Q: A tyrosine in a target loop lies against two hydrophobic side chains of the binder's third helix. The target is a CENP-V/GFA domain-containing protein from Botryosphaeriales, and the binder is an 83-residue minibinder.

Target: MSSDNLITYRGNCHCGQVKFTAALRDIRTYPIIRCNCSICTKNGYLLVYPKRENVKFISGEDSLSDYLFATKTKPHRFCRNCGTSILIDFEKADVEALRSIFAVNLRTFVDIEDVMNELQFRDVDGKSKCNPPYQVPF

Starting binder: QNEERSERIKLLIDILEEVLEKNGGNGSFFINGSNPTSSSISWIIQSAKQMMQDIDDGEFADEEDIEKLESELFTFLSYLAAQ

Predicted starting complex, target first:
């Protein structure tokens, strides 16, 4: 008997070039981390952390571009056509165990706006905890 | 069920233990240059390992306690992942 509690969520960028699935525990059953750090704020990230093996690109993986900053070991991948932020890829992270997961932007899930009010959020203060502080580039 | 819960916790333990090792194995832990207390990180790891041992021993693992621990680990992941 399988005790698989995973739900397969479909996701896409706004223009539709990037399409993927992510298998996760029901996102309504646990708090979603909502970080106030600069990149999460600017990209609108609401991150979930599926195992890498549980994320499958249906099409358009080659339409992603990478944004690298700070340590430059964690590409932030977005659709180069429409700009939608899809995920953070840990394949080259210094911590090897971290390489087995993605951080996926749940805002990209199909019909996520219909269930947003059913989600539980835990606000975390990445702005204060991440050092060095983000320097406003003016 | 309990095995799935154990796998969730084991992955996060592996991540946190390797982070401690990369910091020279001392009690200090840095998130993007911040230094959260090593006792907090060690406590999370110890609690997760005890919970896994209880599951392996066939004891009941309270889902609320697992979720609390998991939420703490996801918090640390958010600091690592968003940078």
């Amino acid at each position: 008997m399988s005790s698989d509690n995973l739900i397969t969520y479909r996701g896409n960028c706004h223009c539709g070039q990037v399409k993927f699935t992510a298998a996760l525990r029901d996102i309504r059953t646990y708090p979603i981390i909502r970080c106030n750090c600069s990149i999460c704020t600017k990209n609108g990230y609401l991150l979930v952390y599926p195992k890498r093996e549980n994320v499958k690109f249906i099409s358009g993986e080659d339409s992603l571009s990478d944004y690298l900053f700070a340590t430059k070991t964690k590409p932030h991948r977005f659709c180069r056509n429409c700009g939608t932020s899809i995920l953070i890829d840990f394949e080259k992270a210094d911590v090897e165990a971290l390489r087995s997961i993605f951080a996926v932007n749940l805002r990209t899930f199909v019909d996520i706006e219909d269930v947003m009010n059913e989600l539980q959020f835990r606000d975390v203060d990445g702005k204060s905890k991440c050092n060095p502080p983000y320097q406003v580039p003016f | 069920q309990n095995e799935e819960r154990s796998e969730r916790i084991k992955l996060l333990i592996d991540i946190l233990e390797e982070v401690l090792e990369k910091n020279g194995g001392n009690g200090s832990f840095f998130i993007n240059g911040s230094n959260p207390t090593s006792s907090s990180i060690s406590w999370i790891i110890q609690s997760a390992k005890q919970m896994m041992q209880d599951i392996d021993d066939g004891e009941f693992a309270d889902e609320e306690d697992i979720e609390k621990l998991e939420s703490e680990l996801f918090t640390f992941l958010s600091y690592l992942a968003a940078q």

How do they fit together?

A: All structures here are computed models, and the binding outcomes are predicted from them, not measured. That tyrosine is target Y49, touched by binder F74 and L77. Further along helix 3, binder Y79 rests on target V124, G126 and K129. Helix 1 lies against target V95 through L98, and the binder's loop residue N32 meets target C130 and N131. Each candidate is made from the best design so far, the reference, and compared with it.

Q: Would A82→V be considered an affinity-maturing edit?

A: Yes, it matures predicted affinity. Near the end of helix 3, alanine touches target C37. Valine instead meets target I39, and its backbone hydrogen-bonds to target H76. Binder F30 also gains a backbone bond with target N131. The larger, branched side chain plausibly fills this spot better. This candidate becomes the reference.

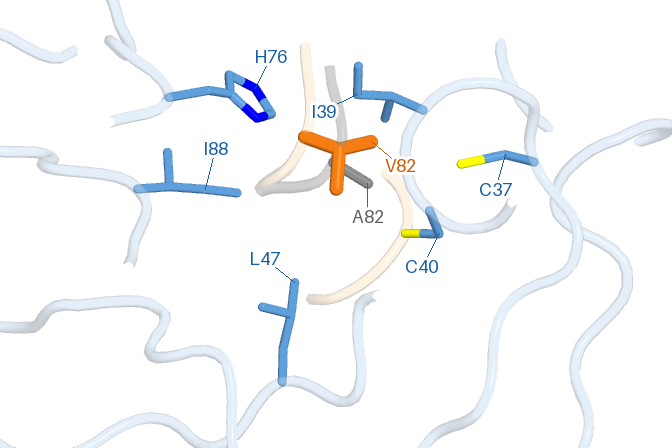
A82→V, with the old side chain gray, the new one orange, and target residues including C37, I39 and H76 blue. The close-ups each come from a single predicted structure, whose polar contacts are dashed; the text follows the consensus of the predictions, so the two can differ.

Q: Does the candidate with E4→K and L77→I retain less affinity than the reference?

A: Yes, it is predicted to retain far less. In helix 1, glutamate only brushes target N5 and R25, while lysine settles against target D4. Isoleucine keeps leucine's contact with target Y49, but the bonds from binder F30 to target N131 and binder V82 to target H76 disappear. Neither edit can be blamed alone, and neither is kept.

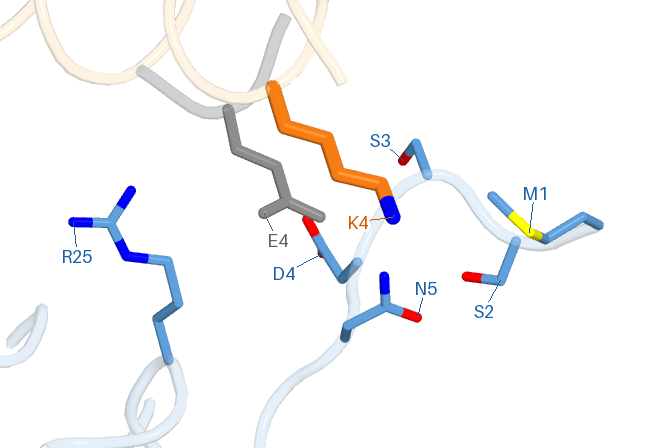
E4→K beside target D4, N5 and R25.

Q: Rate E7→Q with L11→I: helps, hurts, or neutral?

A: Hurts, and badly, in the prediction. Both original helix 1 residues are peripheral: E7 grazes target S2, and L11 grazes target A97, S100 and I101. Their replacements both engage target K51, glutamine by a hydrogen bond and isoleucine by packing, while binder V82 loses its bond to target H76. These contacts do not explain so large a drop.

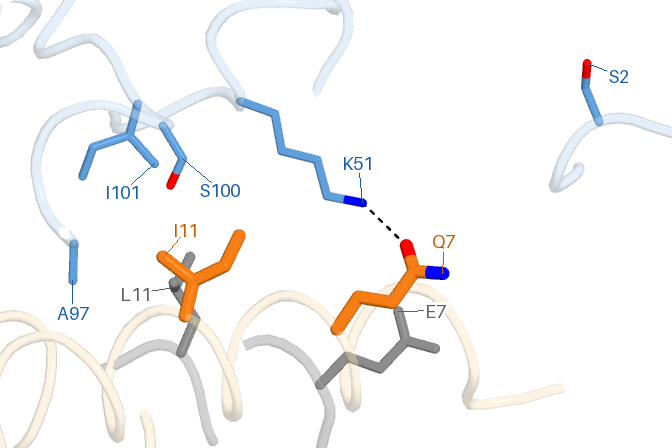
E7→Q and L11→I with target S2, K51, A97, S100 and I101.

Q: In your opinion, do E7→L and P36→L push affinity up or down?

A: Down, steeply, as modelled. Binder E7 hardly reaches target S2, and binder P36 has no stable target partner, yet the candidate cannot be placed reliably on the target. Losing proline's rigidity might disturb the binder's loop, but the contacts offer no explanation.

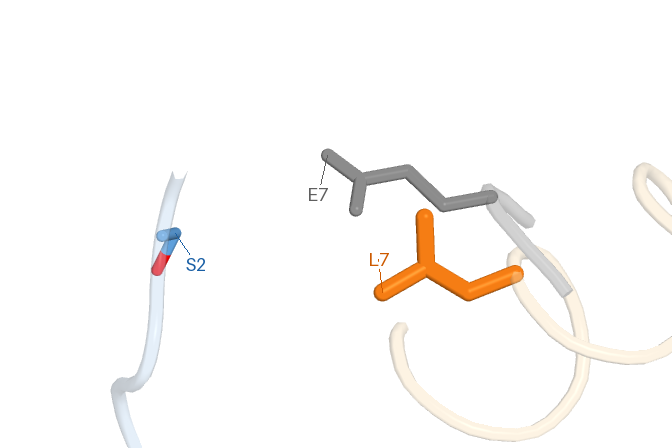
E7→L near target S2.

Q: Relative to the reference, would E18→I with N32→L be expected to raise or lower binding?

A: Lower it greatly, the prediction says. Binder E18 hydrogen-bonds to the backbone of target E96 and A97, and binder N32 to that of target S128. Hydrocarbon side chains cannot make those bonds, which may be why no dependable binding arrangement emerges.

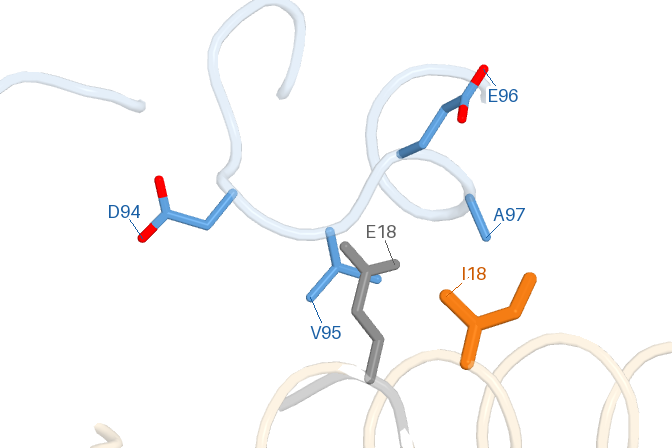
E18→I beside target D94, V95, E96 and A97.

Q: Would F29→H with Y79→E count as affinity-maturing?

A: No, the pair severely erodes predicted affinity and leaves the binder's placement uncertain. Binder F29, in the loop, only skims target N131, but binder Y79 lies across target V124, G126, K129 and C130. Replacing that broad ring with a charged carboxylate probably sacrifices packing, though the histidine may contribute too.

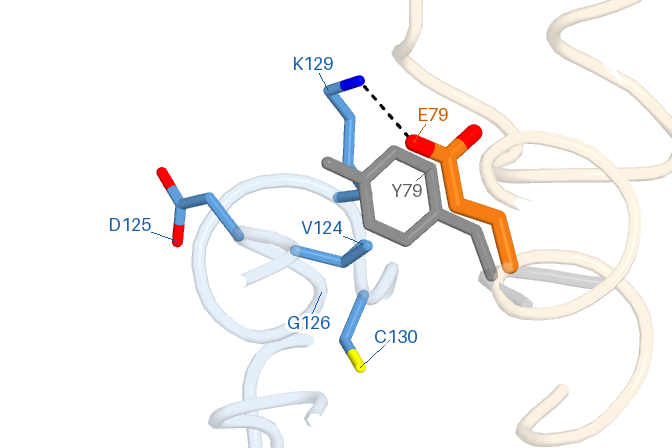
Y79→E with target V124, G126, K129 and C130.

Q: Does the candidate with K22→T and Q83→E retain less affinity than the reference?

A: Yes, far less by prediction, with no convincing docked arrangement. In the reference, K22 of helix 1 hydrogen-bonds to the backbone of target D94, and the binder's terminal Q83 bonds through its backbone to target T71. Threonine may be too short to reach, and glutamate adds charge beside the terminal carboxylate. Either could matter.

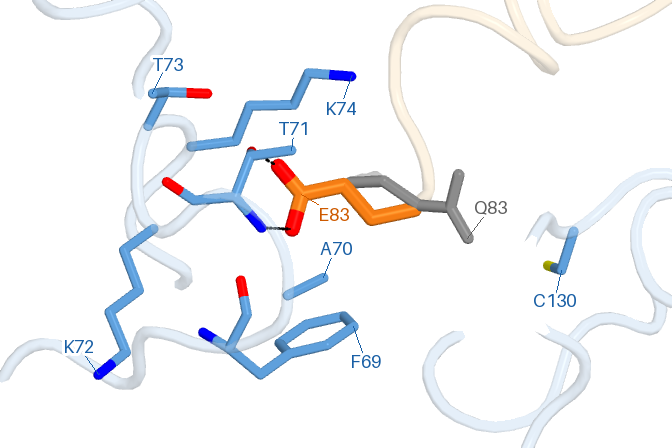
Q83→E with target F69, A70, T71 and K74.

Q: Rate L80→D: helps, hurts, or neutral?

A: Hurts, with a large predicted loss. This helix 3 leucine lightly touches target K74 and L98. Aspartate contacts target F69 and A70 and hydrogen-bonds to target T71, but the binder shifts. Its loop loses backbone bonds to target K129 and N131, and its S78 leaves target I33. The new polar contacts seem to come at the expense of the wider fit.

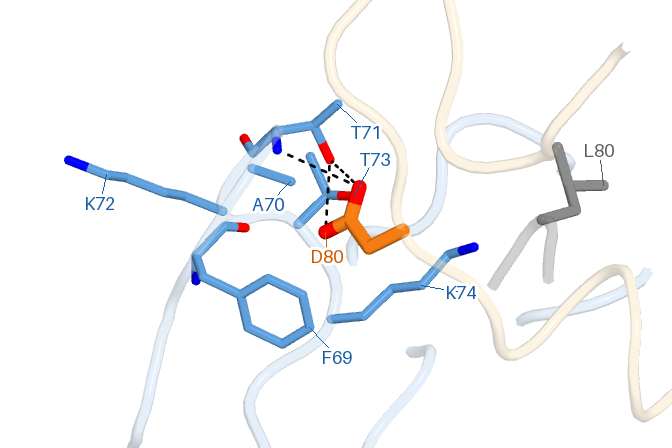
L80→D near target F69, A70, T71 and K74, with the old binder laid onto the new pose.

Q: Which way do you think L11→I and N32→D push affinity?

A: Neither direction, it seems from the model, so the reference stays. Isoleucine again meets target K51. Aspartate only grazes target S128, K129 and N131, giving up asparagine's hydrogen bonds, while binder R8 gains a bond to the backbone of target Y49, perhaps compensating. Since L11→I is tolerated here, suspicion for its earlier failure falls on E7→Q or that combination.

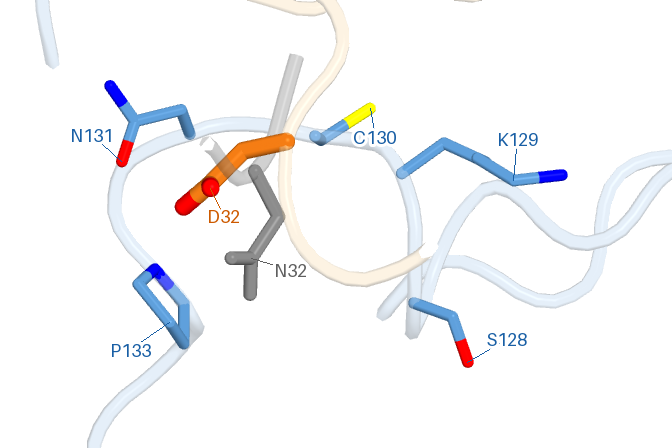
N32→D beside target S128, K129 and N131.

Q: Would E4→D with Q83→H be expected to raise or lower binding relative to the reference?

A: Lower it, most likely, going by the prediction. Aspartate, like glutamate, makes only glancing contacts around target R25. Histidine rests against target F69 and C130 but lacks the backbone bonds to target T71, and binder F30 loses its bond with target N131. The added packing apparently does not repay those losses, although the edits are not separated.

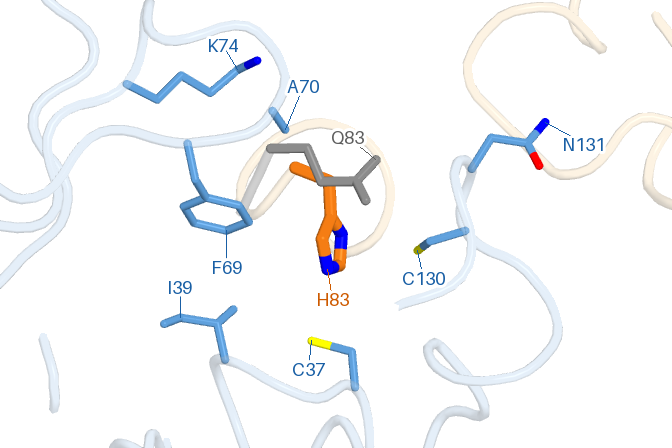
Q83→H with target F69, A70, C130 and N131.

Q: Is T75→Y an affinity-maturing edit?

A: No, it sharply erodes computed affinity. Threonine, on helix 3, hydrogen-bonds to target R122 and touches target V124. Tyrosine touches both without that bond, and the binder's loop loses its backbone pairing with target K129 and N131. The ring may be too bulky for helix and loop to seat together.

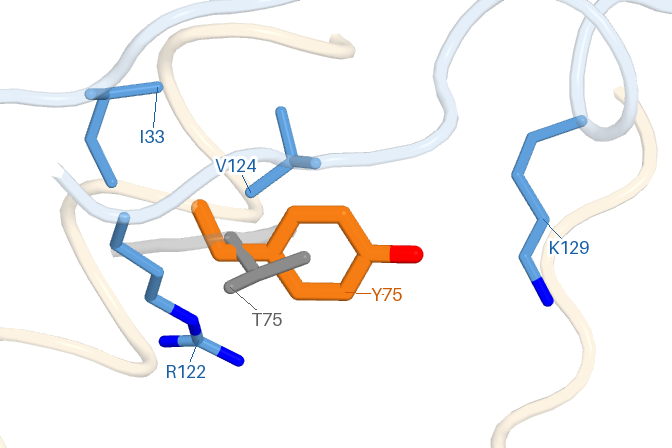
T75→Y among target I33, R122, V124 and K129.

Q: Does the A81→L candidate retain less affinity than the reference?

A: Yes, much less is expected. Alanine, on helix 3, sits against target F90, and leucine reaches target Y49 and L98 as well. However, binder L77 comes off target Y49, binder T75 comes off target V124, and binder F30 loses its bond to target N131. The extra bulk probably props the helix away from its other partners.

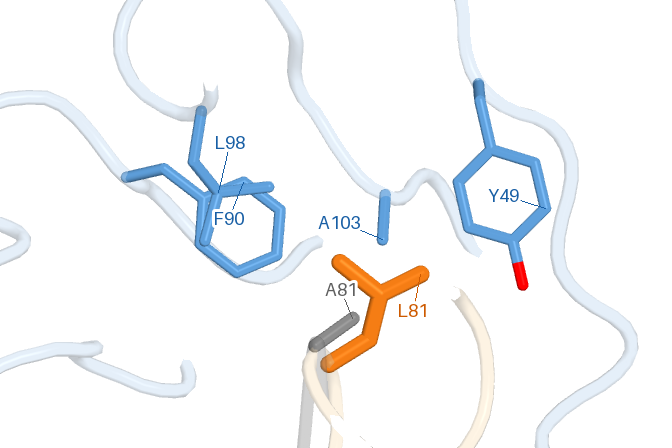
A81→L among target Y49, F90, L98 and A103.

Q: Rate E18→T with A81→E: helps, hurts, or neutral?

A: Hurts heavily in the model, which finds no trustworthy placement. Threonine may not reach the backbone of target E96 and A97 as glutamate does. At binder position 81, glutamate brings bulk and charge where alanine meets target F90. That fits the idea of a tight, nonpolar space, without isolating it as the cause.

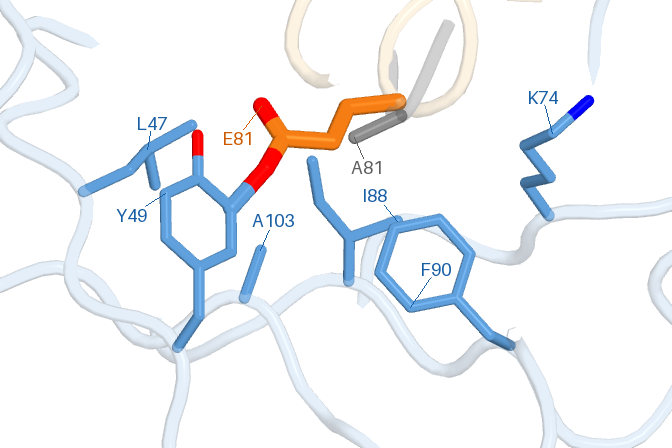
A81→E among target L47, Y49, I88 and F90.

Q: What is your view on V19→A with F74→L: affinity up or down?

A: Up, by a large predicted margin. In helix 1, alanine retains only a light touch on target V95, where valine packed. Leucine keeps phenylalanine's contacts with target I33 and Y49 and adds target P31. Binder R8 and Q83 gain bonds to the backbone of target Y49 and P132, respectively, although binder S78 leaves target I33 and binder V82 leaves target I39. Smaller side chains may let the helices settle better, but the credit cannot be divided. Both edits enter the reference.

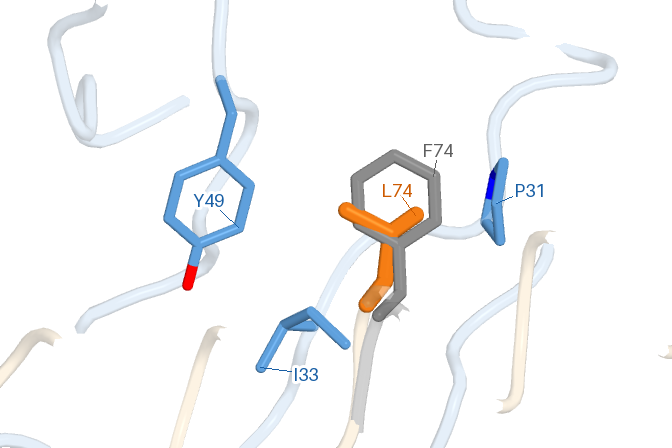
F74→L with target P31, I33 and Y49.

Q: Against that reference, would R8→F with Y79→F be expected to raise or lower binding?

A: Raise it, according to the prediction. Arginine, in helix 1, bonds to the backbone of target Y49 but sits near the similarly charged target R25. Phenylalanine removes that repulsion and lies against the target's aromatic Y30 and Y49. At binder position 79, the ring keeps its contacts with target V124, G126, K129 and C130, so the hydroxyl looks dispensable. Binder S78 and V82 also regain their lost packing. Either edit may contribute, and both are carried forward.

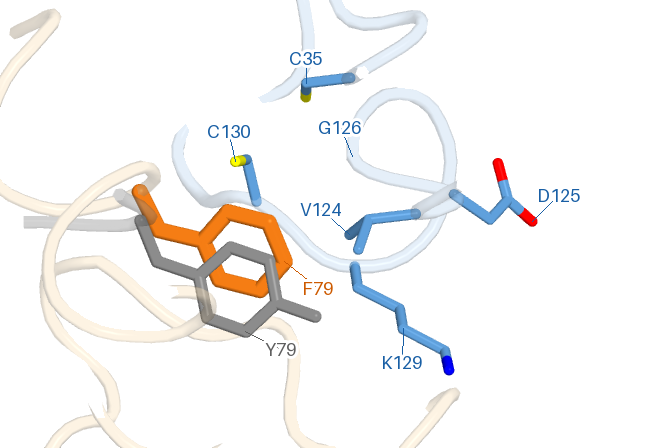
Y79→F with target V124, G126, K129 and C130.

Q: Would K68→R with L74→A be considered affinity-maturing?

A: No, predicted affinity stays flat, and neither edit is kept. On helix 3, arginine, like lysine, scarcely reaches target R122. Alanine holds on to target I33 but loses target P31 and Y49, while binder E7 gains a salt bridge with target K51. Binder position 74 apparently needs little bulk, at least in this combination.

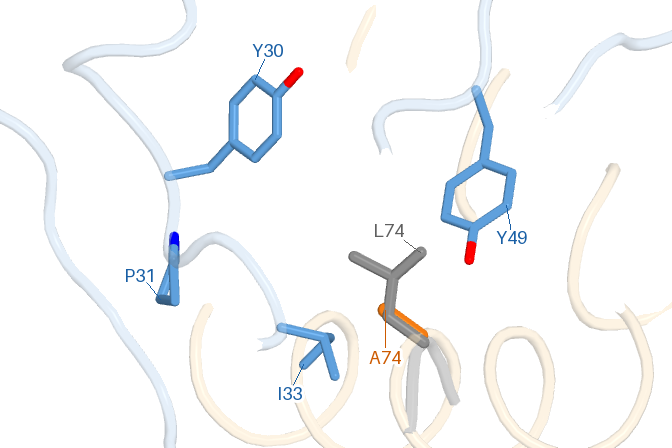
L74→A with target Y30, P31, I33 and Y49.

Q: Does the E18→Y candidate retain less affinity than the reference?

A: Yes, it is predicted to retain less. Tyrosine still touches target V95 but loses glutamate's hydrogen bonds to the backbone of target E96 and A97. Binder V82 also loses its bond to target H76. This single edit suggests that glutamate's bonds outweigh the cost of sitting near the negative charge of target E96.

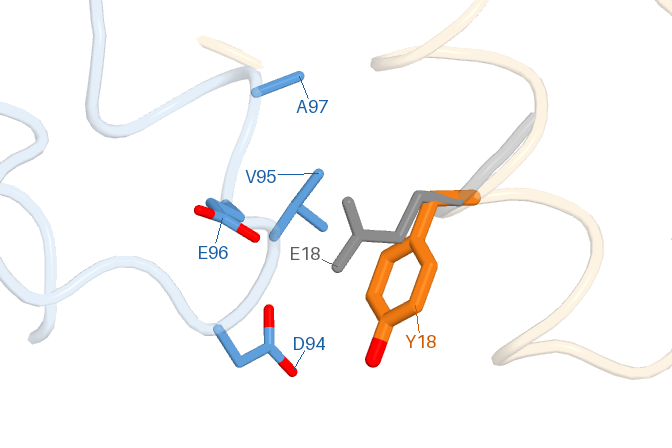
E18→Y beside target D94, V95, E96 and A97.

Q: Which design is best overall?

A: The one carrying R8→F, V19→A, F74→L, Y79→F and A82→V. It is predicted to bind far better than the starting binder, with a confidently modelled interface.

Final binder: QNEERSEFIKLLIDILEEALEKNGGNGSFFINGSNPTSSSISWIIQSAKQMMQDIDDGEFADEEDIEKLESELLTFLSFLAVQ

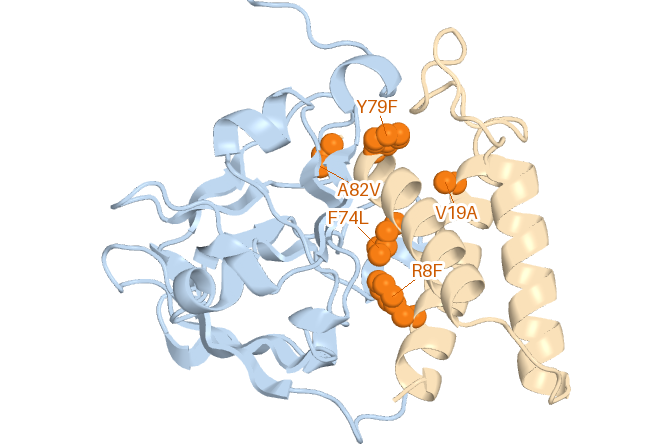
The whole final complex, with the target pale blue, the binder pale orange, and side chains that differ from the start as orange spheres.

Q: What does this target want from a binder?

A: The predictions favor a closely fitted, largely nonpolar face on helix 3. That means leucine, or possibly alanine, at 74 against target I33, threonine at 75 by target V124, an aromatic ring at 79 across target V124 and C130, alanine at 81 against target F90, and valine at 82 against target I39.

On helix 1, they favor glutamate at 18 to bond with the backbone of target E96 and A97. Phenylalanine at 8, against target Y30 and Y49, and alanine at 19 are also favored, though each is supported only as half of a pair. Backbone bonds from binder F30, N32 and Q83 to target N131, K129 and T71, respectively, complete the interface.

The predictions argue against extra bulk at binder positions 75 and 81 and against aspartate at 80. Paired edits also cast doubt on acidic residues at 79, 81 and 83, and on replacing binder E7. A side chain that gains local contacts can still lower predicted affinity when the rest of the interface loosens around it.